User: One lysine, on a loop of the ribosomal processing cysteine protease Prp from Bacillota, is surrounded by side chains in a model of its complex with an antibody Fv. How does the Fv engage this target?

Target: MIKVSVSYRGSSILHLSITGHAMSAKRGQDLVCASVSSIATGALNALDRMVSKACDLTLVKGEDALIEIKVLENGNHDVQIILQTVLAQLETIENQYSKYIHIAKQEV

Starting Fv: VH: QVQLVQSGAEVKKPGASVKVSCKASGYTFTSSFINWVRQAPGQGLEWMGDIRVSSGYTQYDKKFQGRVTMTRDTSISTAYMELSRLRSDDTAVYYCARELESKVIPTGMDVWGQGTTVTVSS VL: DIQMTQSPSFLSASVGDRVTITCRASQGIVRALAWYQQKPEKAPKRLIYAADKLESGVPSRFSGSGSGTEFTLTISSLQPEDFATYYCQQYLLEPYTFGQGTKLEIK

A model of the two together, with the target as the first chain:
């Protein structure tokens, strides 16, 4: 099970994390893991390219693989556009493959 | 000083297996991954896989999946790489390399062993 | 897998020259890029990590730059001991992959 956690304040995403097999290559043929990994690494590249100091980016490898994006510049419009796009992509995957991916959202 | 010292050169026949050792010193062995990289004569570097020392969790390049086994013995700070069903094109220098664990972004391979030459010939 | 392509494959330059080697990734790797120097019969030695961070004990004439897909290694004033093969390597995603290498010869 791939687990996505999103924390909001109002309409603004403050924190997004992805855990589980998405960051592991062990399942080779798993289309859901490959899709989520591509979305997640694309997010890291987009944030680094366009808003390099606006977020705190974490990537941990191993059996406890984790991608974590923590927003540092609240109110940064470009950060929110990128994160909302990433979330929409992950929701598209969840809609078709809800057995393999779950998105939890919480107000903070 | 941080150091990785590897076992000596080996000569093997096709179909045999080889097990290369990599002894770590000068740092906390369990706070690292050990990567294995090989280099055929006159060729570039090829990553084979790694092991998380604390847990024994492994990742292998698909090229070696099913033929390679990476292990470690934390009591003697030693990592091992075993390659089975050897072929002549497995002739290479085999390196171990330390990668320190990071909670931010991967750190890459910073300290390398001296290399172990494995020759596979009939 | 992420393919790493170095340019040039071979470079000849004089002592004192400024030398630039480039490395291109087939997809974005953020800043998870290292540069290695390898002399004949020796293990690789890391010069640069995180695209632009100089390893301890490496002369300041070495520098790295780039992010995403395009990276450079620069030697600001080439010295005789810099004759070696240079490799870039991505470590964002396993399998880790290397460029094909750049052999640097001193004229």
């Amino acid at each position: 099970m791939i687990k996505v956690s999103v924390s909001y304040r109002g309409s603004s995403i403050l924190h997004l994390s992805i855990t589980g097999h998405a960051m592991s290559a062990k399942r080779g043929q798993d289309l859901v893991c490959a899709s989520v990994s591509s979305i997640a690494t694309g997010a890291l590249n987009a944030l680094d390219r366009m808003v390099s100091k606006a977020c705190d980016l974490t990537l941990v490898k191993g059996e406890d693989a984790l991608i974590e994006i923590k927003v540092l510049e609240n109110g940064n419009h470009d950060v929110q556009i990128i994160l909302q796009t990433v979330l929409a992509q992950l929701e598209t995957i969840e809609n078709q493959y809800s057995k393999y991916i779950h998105i939890a959202k919480q107000e903070v | 000083q941080v150091q990785l010292v590897q076992s000596g050169a080996e000569v093997k026949k096709p179909g045999a297996s080889v097990k290369v050792s990599c002894k770590a010193s000068g740092y906390t062995f369990t706070s690292s991954f050990i990567n294995w990289v090989r280099q055929a004569p006159g060729q570039g570097l090829e990553w084979m896989g790694d092991i998380r020392v604390s847990s024994g969790y492994t990742q292998y390049d698909k090229k070696f999946q099913g033929r390679v086994t990476m292990t470690r013995d934390t009591s003697i700070s030693t990592a091992y790489m075993e390659l089975s069903r050897l072929r002549s094109d497995d002739t290479a220098v085999y390196y171990c390399a330390r990668e320190l664990e990071s909670k931010v972004i991967p750190t890459g391979m910073d300290v390398w062993g001296q290399g172990t030459t494995v020759t596979v010939s009939s | 897998d992420i393919q790493m392509t170095q340019s040039p494959s071979f470079l000849s330059a004089s002592v004192g020259d400024r030398v630039t080697i480039t490395c291109r990734a087939s997809q974005g790797i953020v800043r998870a890029l290292a540069w290695y120097q390898q002399k004949p019969e020796k293990a690789p030695k890391r010069l640069i990590y995180a695209a632009d961070k100089l390893e301890s004990g490496v002369p300041s004439r070495f520098s790295g730059s780039g992010s995403g897909t395009e990276f450079t290694l620069t030697i600001s004033s080439l010295q005789p001991e810099d004759f070696a093969t240079y490799y870039c390597q991505q470590y964002l995603l396993e399998p880790y992959t290397f460029g094909q290498g750049t052999k640097l010869e001193i004229k």

Model: Every structure and outcome here is computed, and none is measured. Numbering runs sequentially along each chain; binder residues are marked VH or VL, and the rest are the target's.

That lysine, K61, forms salt bridges with VH D50, VH E99 and VL E94, hydrogen-bonds to VL Y96 and rests against VH F33. The VH CDR2 loop meets nearby E63, while VL lies along the helix bearing T41, L44, N45 and D48. Both chains reach L59 on a strand. Each variant is compared with the parent, meaning the best design so far.

User: VL L92 rests against L59. What does L92->F do?

Model: The predicted effect is strongly positive, and this variant becomes the parent. Phenylalanine keeps L59 and adds T41 and L44, so its larger ring probably fills a nonpolar space between helix and strand.

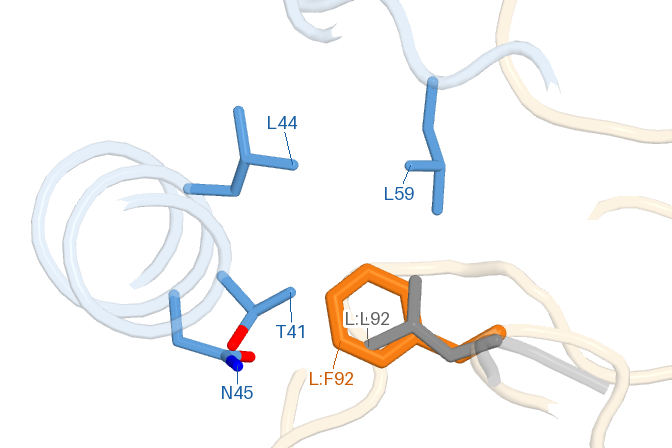
VL L92->F, with the old side chain gray, the new one orange, and target T41, L44, N45 and L59 blue. In every panel, a dashed line is a polar contact in that particular model; the text follows the consensus of the predictions, so the two can differ.

User: VL I29 makes a backbone hydrogen bond with N45. What about I29->V?

Model: This has a positive predicted effect and is carried forward. Valine only grazes N45, and the salt bridge from VL R31 to D48 disappears, so the contacts don't explain the gain.

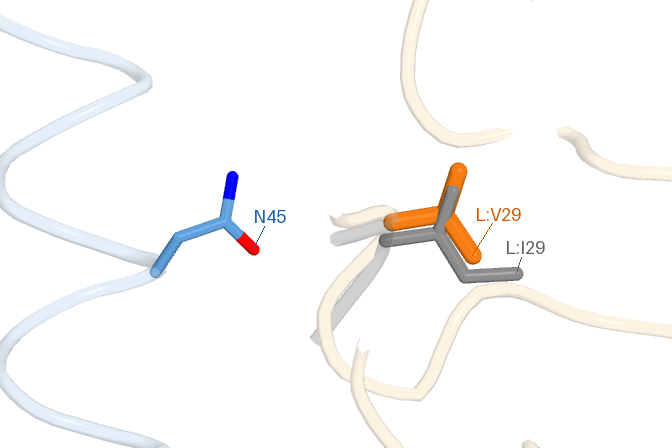
VL I29->V beside target N45.

User: And VH F33->Y/VL V30->Y? The phenylalanine touches K61, and the valine L44 and D48.

Model: Together their predicted effect is strongly negative, so the parent stays. No reliable pose emerges. Either tyrosine might crowd its site, but their contributions can't be separated.

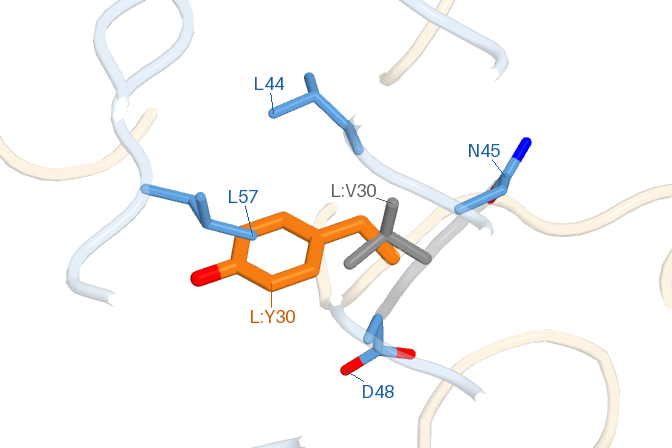
VL V30->Y with target L44, N45, D48 and L57.

User: VH V104 hydrogen-bonds to L59, backbone to backbone. How does V104->I fare?

Model: The predicted effect is neutral, and valine stays. The same bond persists, as is plausible when one branched nonpolar side chain replaces another at a main-chain contact.

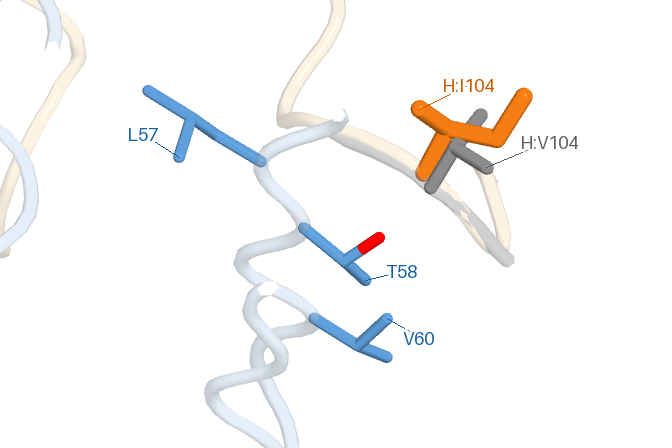
VH V104->I near target L57, T58 and V60.

User: VH Y57 lies against G62 and E63, and VL F92 against T41, L44 and L59. What follows from VH Y57->L/VL F92->Q?

Model: A large negative effect is predicted, and neither edit is kept. The complex can't be modelled with confidence. Two aromatic surfaces go and a polar amide enters a largely nonpolar patch; either edit could be responsible.

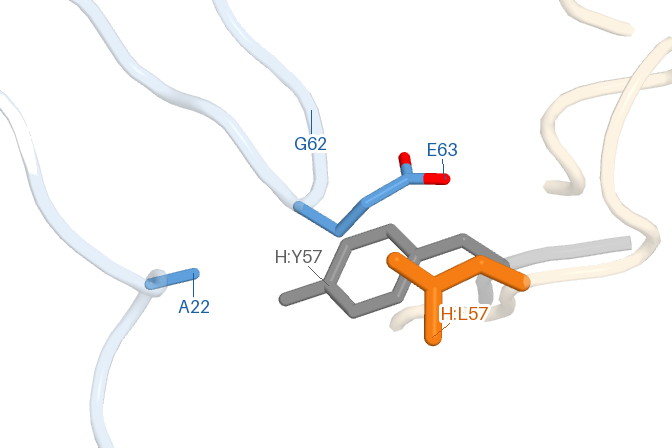
VH Y57->L, overlaid on the parent's pose, with target A22, G62 and E63.

User: VH S55 hydrogen-bonds to E63. What happens with S55->G?

Model: The predicted effect is strongly negative, and serine remains. Glycine has no stable target contact, and both the VH R52 salt bridge to E63 and the VH V104 backbone bond to L59 vanish. Losing the hydroxyl and adding flexibility may loosen the wider interface.

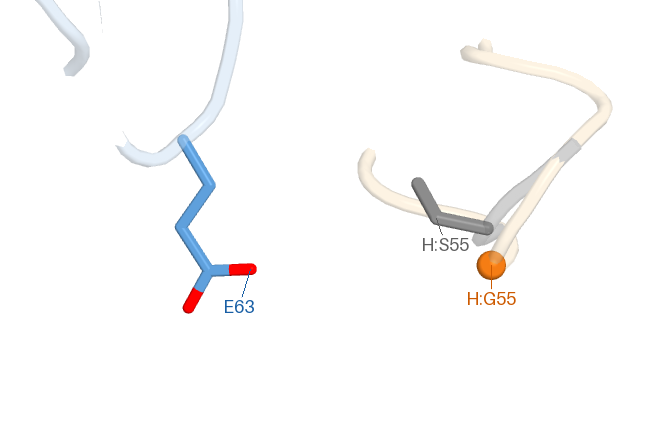
VH S55->G next to target E63.

User: What if VH S55->N replaces that same partner of E63?

Model: It is also strongly negative in the prediction and is dropped. There is no dependable pose to inspect. Asparagine can donate hydrogen bonds, so serine's size or geometry may matter as well as its polarity.

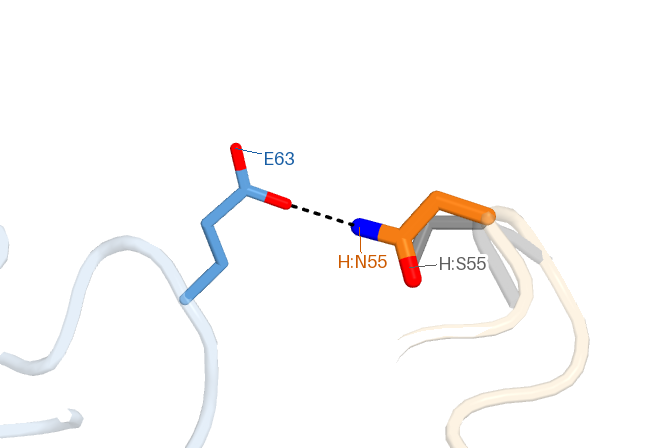
VH S55->N facing target E63.

User: VL V29 only brushes N45. What does V29->Q change?

Model: The predicted effect is large and negative, so valine stays. The Fv has no well-defined placement. This position often points inward to support the CDR1 loop, a role that a longer, polar side chain may fill poorly.

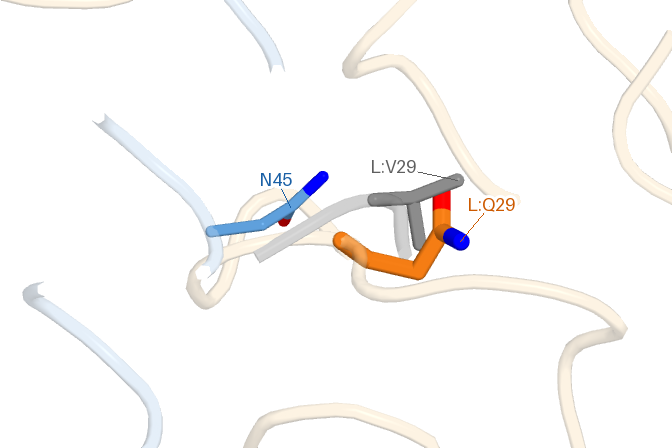
VL V29->Q alongside target N45.

User: What about VH V104->K, where valine has the backbone bond to L59?

Model: Here the predicted effect is positive, giving a new parent. Lysine preserves that bond and adds a salt bridge to D56 and a hydrogen bond to T58. Its long, charged side chain seems to exploit polar groups that valine and isoleucine cannot.

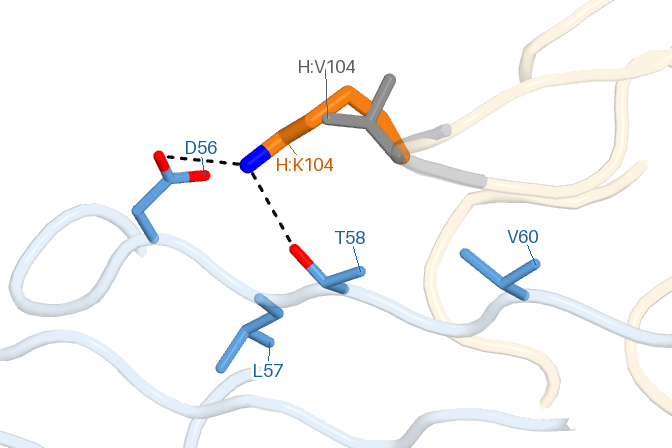
VH V104->K with target D56, L57, T58 and V60.

User: VL G28 hydrogen-bonds through its backbone to N45. How does G28->Y do?

Model: Its predicted effect is strongly negative, and glycine is retained. Tyrosine keeps the bond, leans on N45 and R49, and hydrogen-bonds to R49. These added contacts don't account for the loss; perhaps the loop needs glycine's small size or backbone freedom.

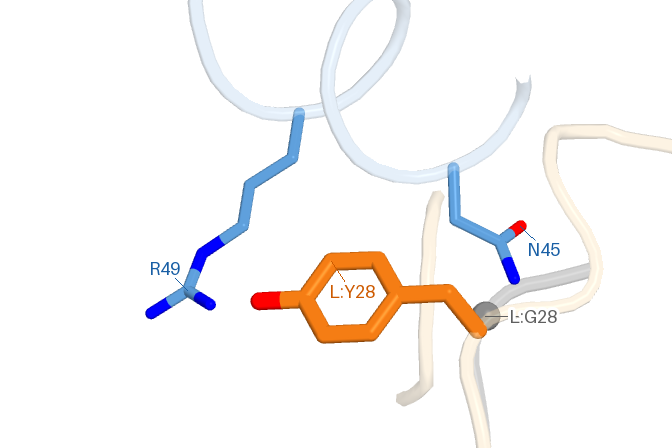
VL G28->Y near target N45 and R49.

User: VH K103 lightly contacts T58 and V60. What comes of K103->P?

Model: Essentially no effect is predicted, so the parent is unchanged. Proline skims the same residues, and VL R31 regains its salt bridge to D48 without evident benefit. The lysine side chain probably contributes little here.

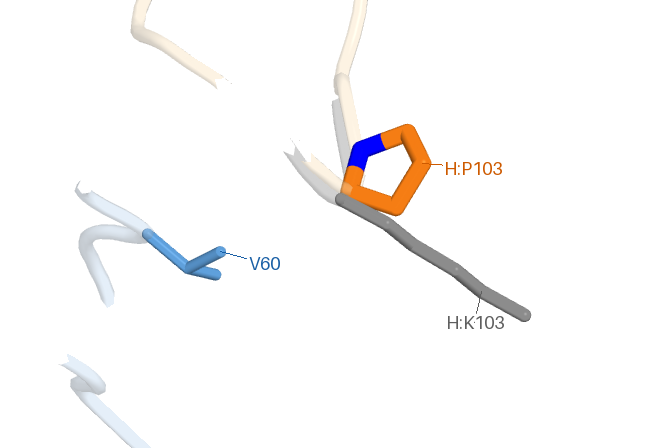
VH K103->P beside target V60.

User: And VL G28->H, at the glycine bonded to N45?

Model: The prediction is a strongly negative effect, and the edit is discarded. Histidine retains the backbone bond and presses against N45 and R49, while VL V30 loses L44. Added bulk may shift the loop along the helix.

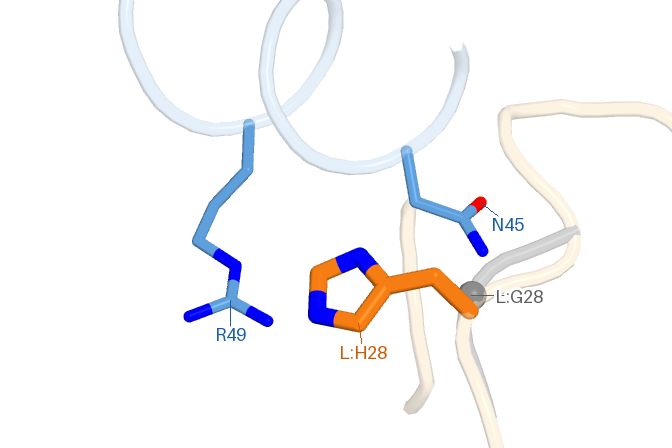
VL G28->H with target N45 and R49.

User: VH R52 forms salt bridges with E63 and D64, and VL Y96 hydrogen-bonds to K61. What about VH R52->K/VL Y96->W?

Model: The pair has a negative predicted effect and isn't adopted. Lysine keeps both bridges and lies against E63; tryptophan touches K61 without the hydrogen bond. That missing bond is a plausible cause, though neither edit is tested alone.

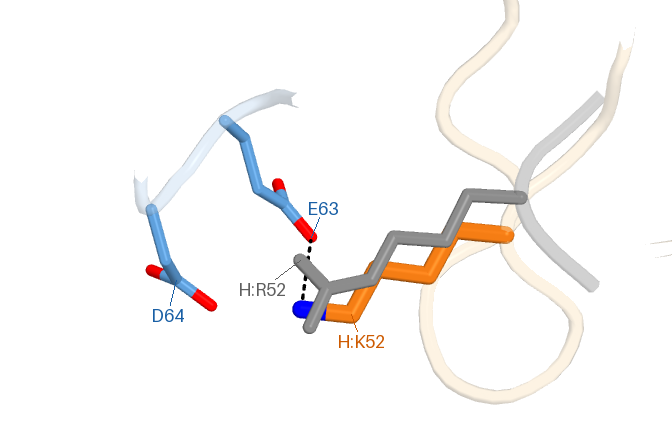
VH R52->K facing target E63 and D64.

User: VH K104 bonds with D56, T58 and the L59 backbone. What does K104->F do?

Model: The predicted effect is strongly negative, leaving lysine in place. Phenylalanine loses all three interactions and merely skims D56 through V60, although VL V29 gains a backbone bond to N45. A bulky ring apparently suits neither the polar side chains nor the backbone pairing.

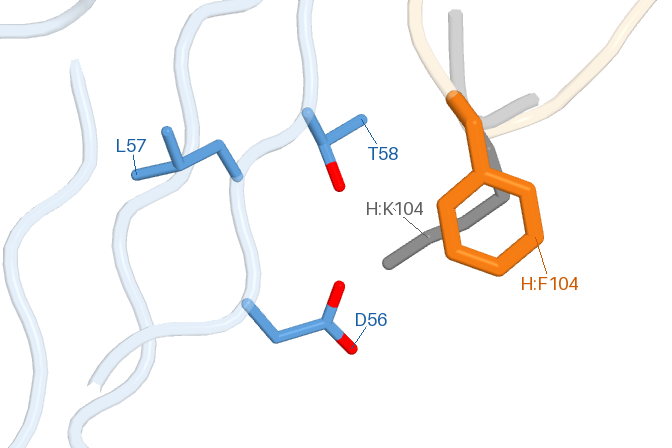
VH K104->F near target D56, L57 and T58.

User: How does VH S55->R compare with serine and its hydrogen bond to E63?

Model: A negative effect is predicted, so serine stays. Arginine lies against E63 and forms salt bridges with E63 and D64. Its charge may partly offset a poorer fit, which would explain a smaller loss than with glycine or asparagine.

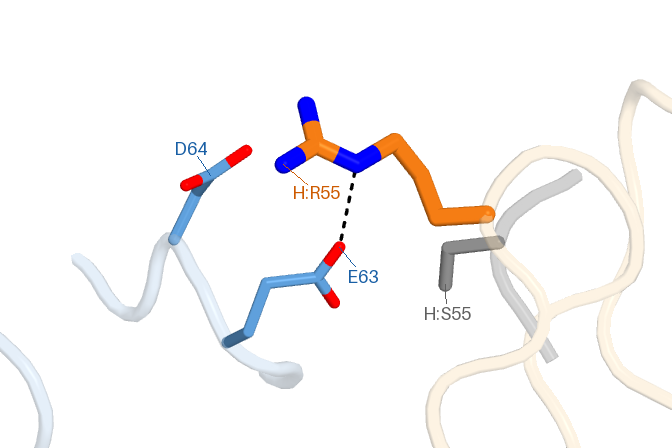
VH S55->R with target E63 and D64.

User: What does VL G28->P do to the position whose backbone bonds to N45?

Model: The predicted effect is negative, and the parent stands. The bond survives, proline contacts N45 and R49, and VL F92 also reaches N45. As with tyrosine and histidine, extra contact brings no gain, suggesting a preference for a small or flexible residue.

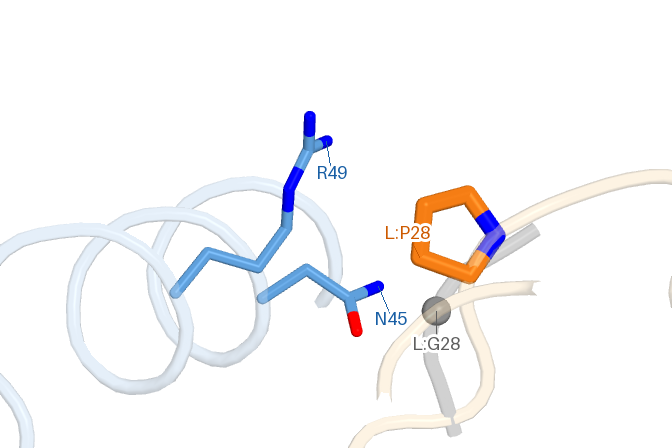
VL G28->P beside target N45 and R49.

User: VH I105 touches T58, and VL V30 touches L44 and D48. What about VH I105->F/VL V30->L?

Model: Their joint predicted effect is positive, and both are kept. Phenylalanine sits against L59 instead of T58, while leucine adds N45 to the existing helix contacts. Fuller packing probably helps, but neither edit can be credited separately.

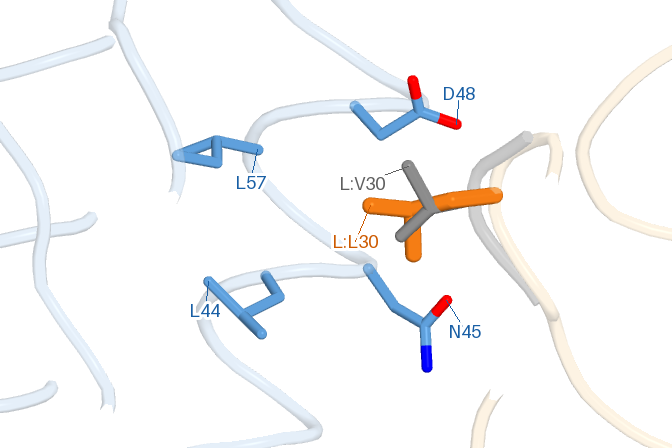
VL V30->L with target L44, N45, D48 and L57.

User: Which design ranks highest, and what does this target want from a binder?

Model: The best combines VH V104->K/VH I105->F/VL I29->V/VL V30->L/VL L92->F. Relative to the start, the predicted effect is strongly positive, and the interface is modelled with confidence.

Its sequence: VH: QVQLVQSGAEVKKPGASVKVSCKASGYTFTSSFINWVRQAPGQGLEWMGDIRVSSGYTQYDKKFQGRVTMTRDTSISTAYMELSRLRSDDTAVYYCARELESKKFPTGMDVWGQGTTVTVSS VL: DIQMTQSPSFLSASVGDRVTITCRASQGVLRALAWYQQKPEKAPKRLIYAADKLESGVPSRFSGSGSGTEFTLTISSLQPEDFATYYCQQYFLEPYTFGQGTKLEIK

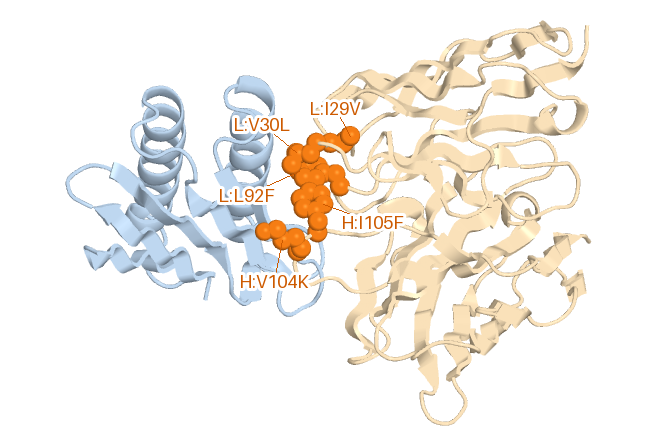
The whole final complex, with the target pale blue, the binder pale orange and side chains differing from the start as orange spheres.

At the target's loop, the predictions favor enclosing K61 with acids, VH D50, VH E99 and VL E94, and aromatics, VH F33 and VL Y96. Beside them, VH R52 pairs with E63 and D64, and VH Y57 covers G62 and E63. None of these is varied alone, so the clearest preference here is for the small hydroxyl of VH S55.

Along the strand, they favor lysine at VH 104, which reaches D56 and T58 while preserving the backbone bond to L59. Nonpolar rings cover L59 itself: VH F105, VH P106 and VL F92, which also spans to T41 and L44. On the helix, the favored design uses VL L30 and VL L93, with glycine at VL 28 and a compact nonpolar residue at VL 29.

The predictions argue against replacing VL G28 or VH S55, putting glutamine at VL 29, or putting phenylalanine at VH 104. They also caution against judging by added contacts, since several variants touch more of the target and still rank lower.